Designing a nanobody against Coccomyxa viridis nucleoside 2-deoxyribosyltransferase

How do you grip a helix whose exposed face is charged at one end and largely nonpolar at the other? Charged groups need partners to replace the water they lose, while nonpolar ones need a close fit. That is our problem at this site on nucleoside 2-deoxyribosyltransferase from Coccomyxa viridis.

Here is the target: MQPHIYLAGPTCFLGNARELYDDLKARCLTLGMVALSPCDSCVTDDGSAADAQSIRSRNLDMIKQCDAVLADLRPFRGPSADCGTVYECGYASALNKPVIAYYVWQDITYRDKVLAGISQDGAAIENFGLFDNVMLAAGLDSTHETPEDAVQALATRFNTISVPQHE

And here is our starting nanobody: QVQLVESGGGLVQAGGSLRLSCVVSGSISSNYVVGWYRQAPGKQRELVAAIDSDGNANYVDSVKGRFTISKDNAKKTVYLQMNSLKPEDTADYFCNLRQYGEYYSSVWGQGTQVTVSS

Predicted starting complex, target first:
């Protein structure tokens, strides 16, 4: 049975969302995994959008049906990953499902990103050397700079490919 | 300047077979993925089969065992052999070439209509 992968991220808010999802789905499929995107169930036969509660319930049900989450954790509207994505990562972790992230750069810490802003709010800034808030960053199964490497890591974890050797 | 031209669609009775072709014109990098997608009226486009430059081919559950994707590097052509066709397979079928060379590119074909009558 092919592993099912939930695609988490701010991707659905981007103007090129369908193209990005199509790419990730094709990459996963060539490596023996079926990827599901949140946008797959956002449009009805009449084209109307679902309400917020319905969208939330559907996305959580999709995560329950998937074997893992592939998460885009780039900074989105601030120094942290998209909050909806972080919520989905936490939900998957509670279900003991792997969460593998991409667009994470190891040399850039959360503190670095917060301090790059010019305004100060008076609150302490955590300094664990992690790329984002401890509740997110410390719970991930792995992080990668590119979606290609993250998809490869998932395929290796699910044993759907041979580990590349001398090729 | 890469272009894709699909062909091979048509009307077929349930249980029948069709072979779709996707001919690539222009340069192809050594690192690519070709996907066959379909879109029924009023539905979102869905991926059904994919093959990469190394020849790794896979299928979504709804077509596995009935569809076969293959490639002929010399002819720069990707095929989708569709057997045991069902009315639910009725859709416009599109091929997509994604290349991951020095820079990323994504190109779609014009589509070819497949109609499966009961």
């Amino acid at each position: 049975m092919q592993p099912h992968i939930y695609l988490a991220g701010p991707t659905c808010f981007l103007g090129n969302a369908r193209e990005l999802y199509d790419d990730l789905k094709a990459r996963c499929l060539t490596l023996g995994m079926v990827a599901l995107s949140p946008c797959d169930s956002c449009v009805t036969d009449d084209g109307s959008a679902a309400d917020a509660q319905s969208i939330r319930s559907r996305n959580l049900d999709m995560i329950k049906q998937c074997d893992a989450v592939l998460a885009d954790l780039r900074p989105f509207r601030g120094p942290s990953a998209d909050c909806g994505t972080v919520y989905e990562c936490g939900y998957a972790s509670a279900l003991n499902k792997p969460v593998i992230a991409y667009y994470v750069w190891q040399d850039i810490t959360y503190r670095d990103k917060v301090l790059a802003g010019i305004s100060q709010d008076g609150a302490a800034i955590e300094n664990f050397g992690l790329f984002d808030n401890v509740m997110l960053a410390a719970g991930l199964d792995s992080t990668h700079e590119t979606p290609e490497d993250a998809v490869q890591a998932l395929a290796t974890r699910f044993n759907t490919i041979s580990v590349p050797q001398h090729e | 300047q890469v272009q894709l031209v699909e062909s091979g669609g048509g009307l077929v009775q349930a249980g029948g077979s069709l072979r779709l072709s996707c001919v690539v014109s222009g340069s192809i990098s050594s690192n690519y993925v070709v996907g066959w997608y379909r879109q029924a009226p009023g539905k979102q486009r869905e991926l059904v089969a994919a093959i990469d430059s190394d020849g790794n081919a896979n299928y979504v559950d709804s077509v596995k065992g009935r569809f076969t994707i293959s490639k002929d590097n010399a002819k720069k052509t990707v095929y989708l052999q569709m057997n045991s066709l069902k009315p639910e397979d009725t859709a416009d079928y599109f091929c997509n070439l994604r290349q991951y060379g020095e820079y990323y590119s994504s190109v779609w074909g014009q589509g070819t209509q497949v109609t499966v009558s009961s």

Every structure and outcome you will meet is computed, and nothing has been measured. Numbering runs sequentially along each chain, without an antibody scheme.

At the start, the binder's Val33, Leu47, Ala50, Asp52, Asn58 and Val60 cover the target's Ala26, Leu29 and Thr30. Toward the acidic end, the binder's Arg45 and Arg98 form salt bridges with the target's Asp22 and Asp23, respectively. Each step mutates the best design so far, which I call the parent.

Step 1. We begin with A50S and Y104N. The binder's Ala50, in CDR2, rests against target Leu29, while Tyr104, in CDR3, grazes target Glu19 and Asp23. This pair is predicted to underperform the parent, which we keep. No reliable pose emerges. A hydroxyl beside leucine may be unwelcome, or the aromatic ring may be missed, but we cannot separate the two.

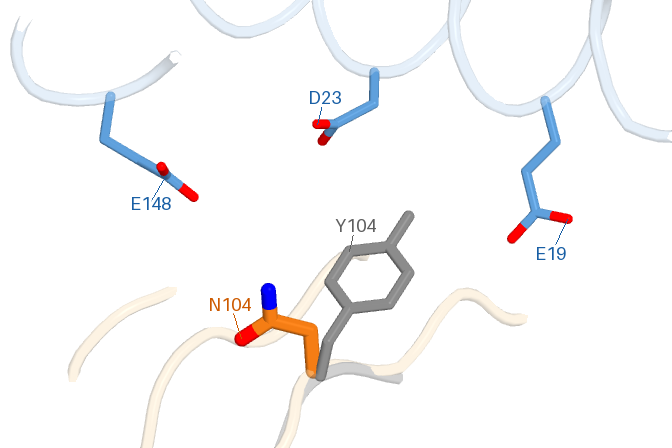
Y104N is overlaid on the parent's pose, with the old side chain gray, the new one orange, and target Glu19, Asp23 and Glu148 blue. Here and below, any dashes link polar atoms that lie close in one sampled model; the description keeps to bonds found in a majority of the models.

Step 2. Next come I51V and D52T, both in CDR2. Ile51 only brushes target Thr30, whereas Asp52 sits against it. With both adopted, the nanobody is predicted to bind about as before, and the parent stays. Val51 has no lasting target contact and Thr52 still meets Thr30, so the interface seems little changed.

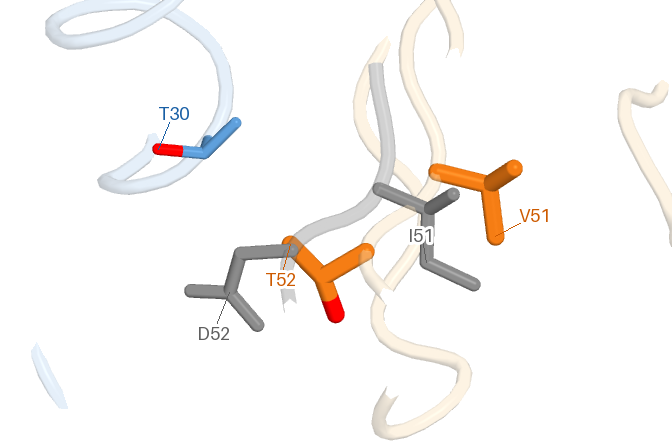
I51V and D52T are shown with target Thr30.

Step 3. Now take D52T alone, replacing that same aspartate against target Thr30. The computed verdict is neutral for binding, and we keep the parent. Threonine preserves the contact, which suggests that this position does not need a negative charge.

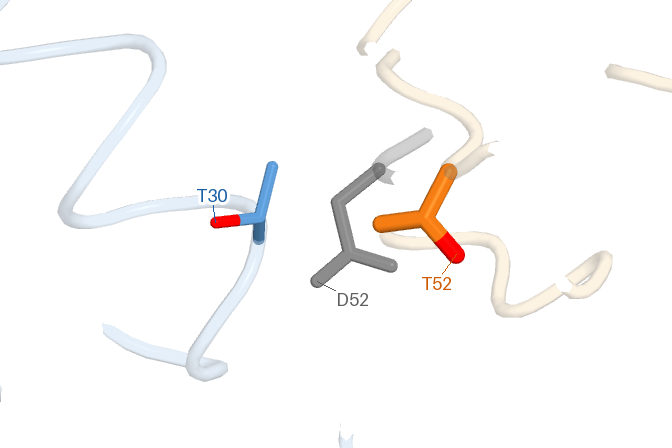
D52T appears beside target Thr30.

Step 4. In CDR1, V33I lengthens a valine that lies on target Ala26 and Thr30. In silico, affinity improves greatly, and this variant becomes the parent. Ile33 keeps both contacts and also reaches target Arg27, while binder Arg45 stops leaning on target Arg18. The extra carbon probably fills space along the helix, where the small alanine leaves room.

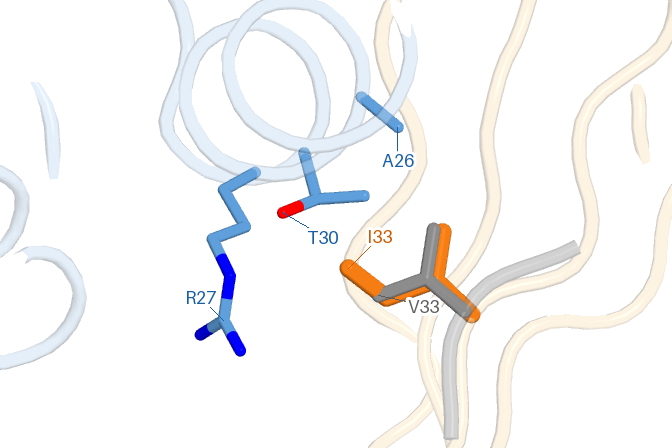
V33I is shown with target Ala26, Arg27 and Thr30.

Step 5. Staying in CDR1, we try N31D and I33G. Asn31 skims target Glu148, and Ile33 spans target Ala26, Arg27 and Thr30. The pair is predicted to fall far short of the parent and is dropped. There is no trustworthy pose. Glycine removes the packing side chain, and aspartate may repel Glu148, so either could contribute.

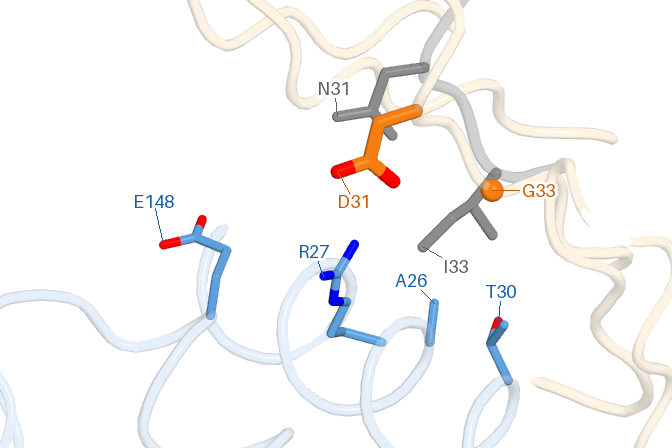
N31D and I33G appear with target Ala26, Arg27, Thr30 and Glu148.

Step 6. In CDR3, Y100S replaces a tyrosine that hydrogen-bonds to target Asp23 and lies against both Asp23 and Arg27. With this mutation, the nanobody is expected to bind more loosely, so the parent stands. Ser100 finds no steady partner. Binder Tyr37 gains contact with target Asp22, and binder Arg98 a salt bridge to Asp23, but these apparently cannot make up for the ring.

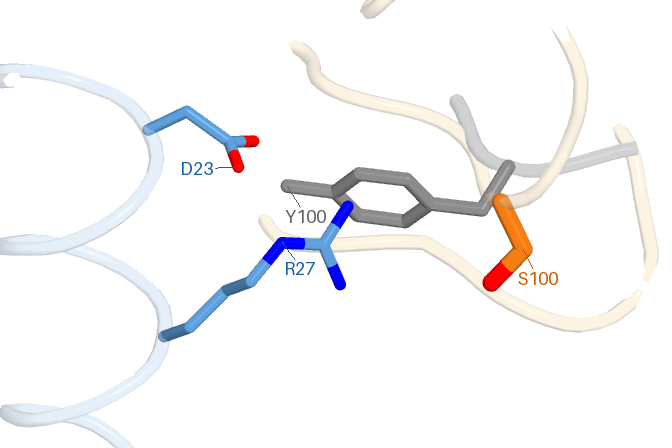
Y100S is shown with target Asp23 and Arg27.

Step 7. Next door in CDR3, Q99E puts a charge on a residue with no consistent target contact. The predicted verdict is neutral, and the parent is unchanged. Glu99 does not engage the target either, which probably explains why an acid is tolerated here.

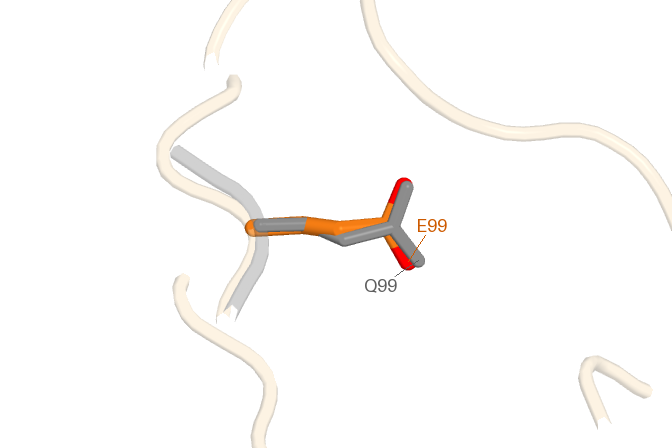
Q99E is shown with no target residue close enough to draw.

Step 8. Now we combine N31R in CDR1 with N58Y in CDR2. Asn31 lightly touches target Glu148. Asn58 hydrogen-bonds to the backbone of target Leu29 and Thr30, and nestles against Leu29 and Gly32. Computed affinity declines sharply, and we discard the pair. No pose is dependable. Tyrosine may fit poorly where a compact amide bonds to the end of the helix, though the arginine could also be responsible.

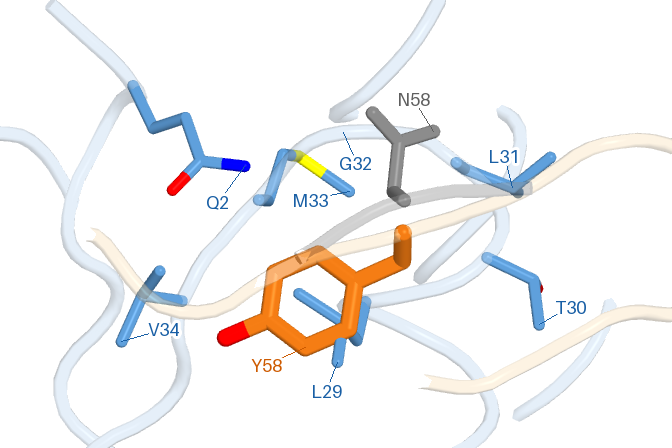
N58Y is overlaid on the parent's pose, near target residues including Leu29, Thr30 and Gly32.

Step 9. Back in CDR3, we try R98F with Y100S. Arg98 lies along target Asp22 and Asp23, and Tyr100 engages target Asp23 and Arg27. This set is predicted to underperform the parent badly and is left behind. Without a credible pose, I can only suggest that a rigid, nonpolar ring at 98 makes a poor neighbour for two carboxylates.

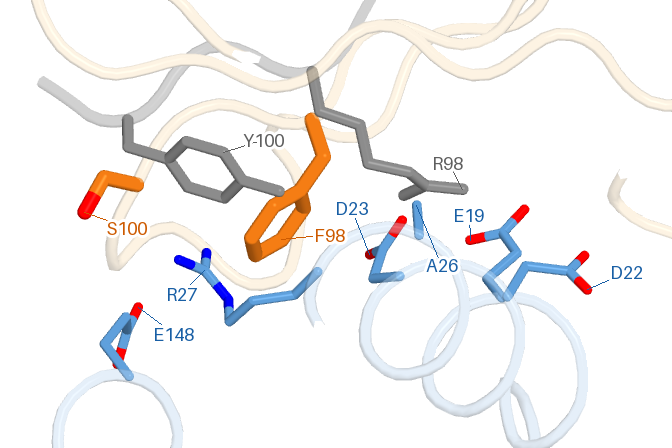
R98F and Y100S appear with target residues including Asp22, Asp23, Arg27 and Glu148.

Step 10. R98S with Y100S changes the same two residues, which cover target Asp22, Asp23 and Arg27. With both serines in place, the nanobody is predicted to bind more tightly, and we have a new parent. Ser98 hydrogen-bonds to target Asp23, and Ser100 to target Arg27 and Glu148. Elsewhere, binder Ala50 reaches target Ala26 and binder Asp61 engages target Gln2. Binder Ile33 loses target Thr30, while binder Arg45 gives up both its salt bridge to Asp22 and its closeness to the like-charged target Arg18. Since Y100S alone is unfavorable, Ser98 makes the difference in this setting, perhaps by letting the loop settle close enough for short hydroxyl side chains to reach.

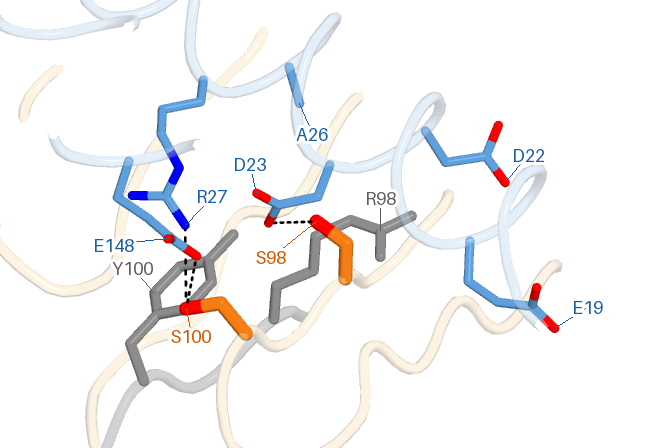
R98S and Y100S appear with target residues including Asp22, Asp23, Arg27 and Glu148.

Step 11. S98G and S100G remove the CDR3 side chains that bond to target Asp23, Arg27 and Glu148. The computed verdict is strongly destabilizing for binding, so the serines stay. The glycines hardly reach those residues, and binder Tyr104 and Ser106 lose contact with target Glu19, although CDR1 gains contacts with target Arg27 and Thr30. Lost hydrogen bonds and a floppier loop are both plausible causes.

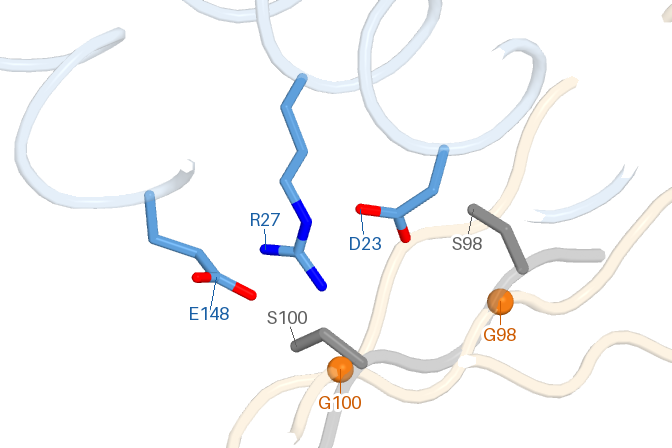
S98G and S100G are shown with target Asp23, Arg27 and Glu148.

Step 12. Consider D54Q in CDR2 and S106T in CDR3. Asp54 has no regular target partner, while Ser106 touches target Glu19 and hydrogen-bonds to target Asp22. In silico, affinity declines, and we keep the parent. Gln54 remains unengaged. Thr106 retains Glu19 but loses Asp22, and binder Trp108 also loses its hydrogen bond to that aspartate. The added methyl may disturb this arrangement, though neither mutation is tested alone.

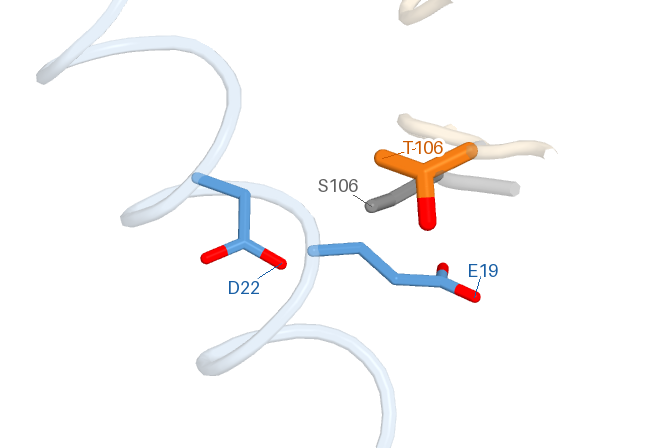
S106T is shown with target Glu19 and Asp22.

Step 13. Next are A57K in CDR2 and Y104M in CDR3. Ala57 makes no stable target contact. Tyr104 by now lies across target Glu19, Leu20, Asp23 and Glu148, hydrogen-bonding to the last. The pair is predicted to trail the parent by a wide margin and is dropped. Met104 keeps the other contacts but loses Glu148, and Lys57 just grazes target Ser162. Binder Ser106 loses its bond to target Asp22, and target Gln2 trades binder Asp61 for Asn58. Methionine's lack of a hydroxyl is a plausible cause, but the lysine may share the blame.

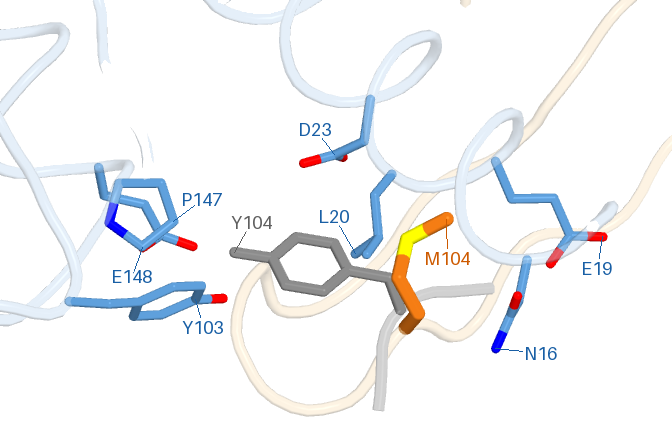
Y104M appears with target residues including Glu19, Leu20, Asp23 and Glu148.

Step 14. E102D shortens a CDR3 glutamate that has no persistent target contact. With this mutation, the nanobody is predicted to bind far more loosely, so Glu102 stays. Asp102 is also unengaged, yet binder Tyr104 loses target Glu19 and binder Asp61 loses target Gln2. Contacts at 102 do not explain the result, though a change in loop shape might.

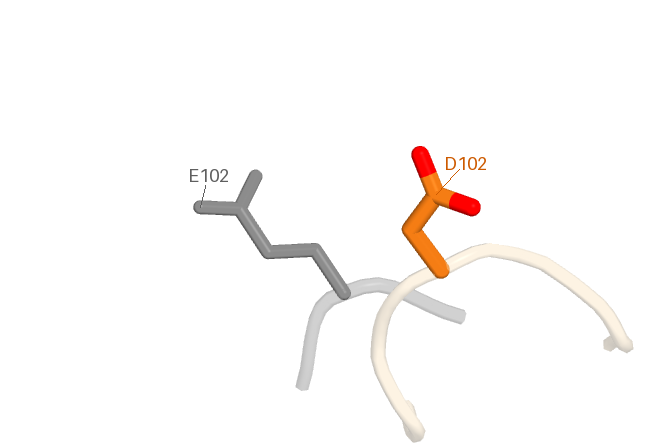
E102D is shown with no target residue near enough to draw.

Step 15. In CDR2, D52T returns alongside G55N. Asp52 now only brushes target Thr30, and Gly55 has no steady partner. The predicted verdict is stabilizing for binding, and both mutations enter the parent. Thr52 sits against Thr30, Asn55 makes no lasting contact, and binder Ala50 loses target Ala26. Restored packing on Thr30 may help, but D52T alone is neutral in an earlier parent, so we cannot assign the credit.

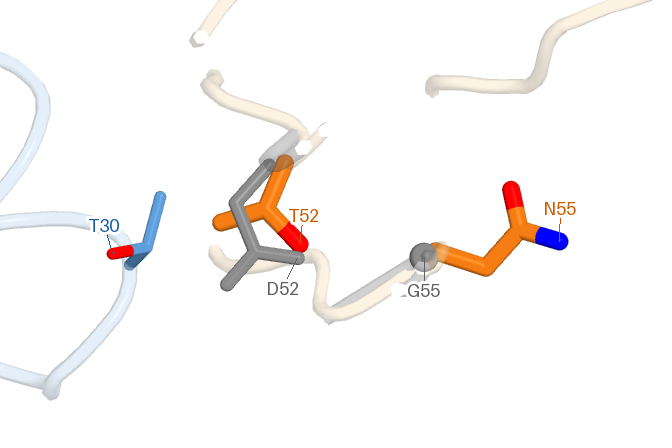
D52T and G55N are shown with target Thr30.

Step 16. Now we try Y59W in CDR2 and S100K in CDR3. Tyr59 bonds through its backbone to target Gln2, and Ser100 bonds to target Arg27 and Glu148. Computed affinity is on par with the parent, which we retain. Trp59 keeps the backbone bond, Lys100 forms a salt bridge with Glu148, and binder Ala50 regains target Ala26. The salt bridge may roughly repay the lost hydrogen bonds.

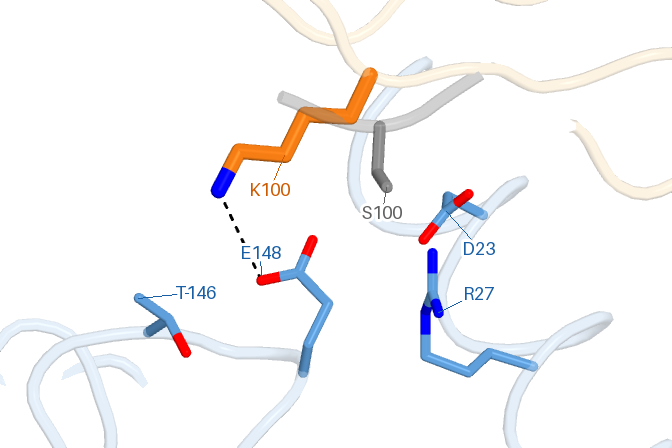
S100K appears with target Asp23, Arg27, Thr146 and Glu148.

Step 17. Here Y59W is paired with Y103W. Binder Tyr59 has its backbone bond to target Gln2, while binder Tyr103, in CDR3, has no regular contact. This set is predicted to underperform the parent and is not kept. Trp59 preserves the bond, Trp103 stays unengaged, and binder Ala50 and Asn58 gain contacts with target Ala26 and Leu29, respectively. These contacts do not explain the decline.

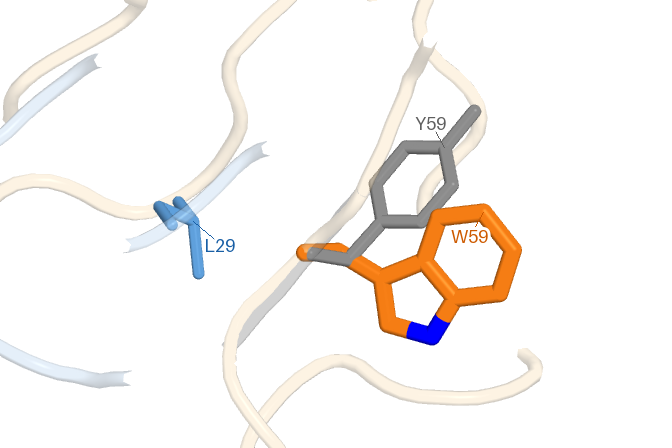
Y59W is shown with target Leu29.

Step 18. In CDR3, we combine S98G and G101L. Ser98 hydrogen-bonds to target Asp23, and Gly101 skims target Glu148. With both adopted, the nanobody is expected to bind much more loosely, and the parent stands. No reliable pose emerges. Losing the hydroxyl at 98 would fit step 11, but leucine could also crowd or strain the loop.

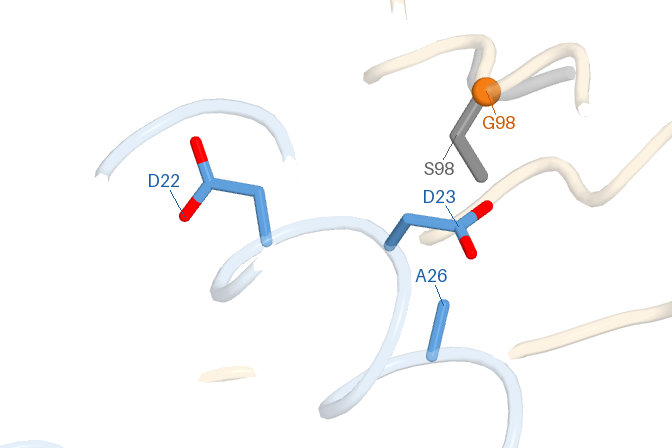
S98G appears with target Asp22, Asp23 and Ala26.

Our best design is therefore the one from step 15, carrying V33I, D52T, G55N, R98S and Y100S. It is predicted to bind far better than the start, with a confidently modelled interface.

Here is its sequence: QVQLVESGGGLVQAGGSLRLSCVVSGSISSNYIVGWYRQAPGKQRELVAAITSDNNANYVDSVKGRFTISKDNAKKTVYLQMNSLKPEDTADYFCNLSQSGEYYSSVWGQGTQVTVSS

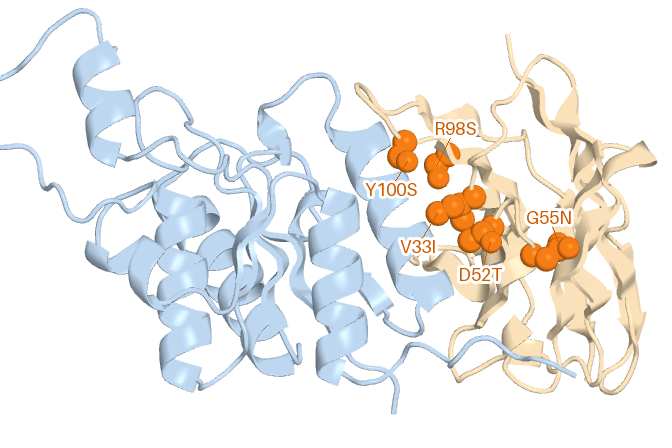
The final complex shows the target in pale blue and the binder in pale orange, with side chains that differ from the start as orange spheres.

So what does this target want? Around its Ala26, Leu29 and Thr30, the predictions favor close, mostly aliphatic packing. The binder's Ile33 is the clearest single gain, and Leu47, Ala50, Thr52, Asn58 and Val60 complete that surface. Nearby, binder Tyr59 and Asp61 hold target Gln2 through backbone hydrogen bonds.

Over the charged patch, the predictions favor neutral hydrogen-bonding side chains. Binder Ser98 and Ser100 work as a pair, meeting target Asp23, Arg27 and Glu148, although lysine at 100 appears tolerable. Binder Tyr104 supplies a broad ring and a bond to Glu148, while Ser106 and Trp108 bond to target Asp22.

The predictions disfavor variants with glycine at binder positions 33, 98 or 100, an aromatic ring at 58 or 98, or a replacement for Tyr104 or Ser106, though all that evidence comes from paired mutations. They also favor leaving Glu102 alone, since even a conservative mutation with no steady target contact can carry a large predicted cost.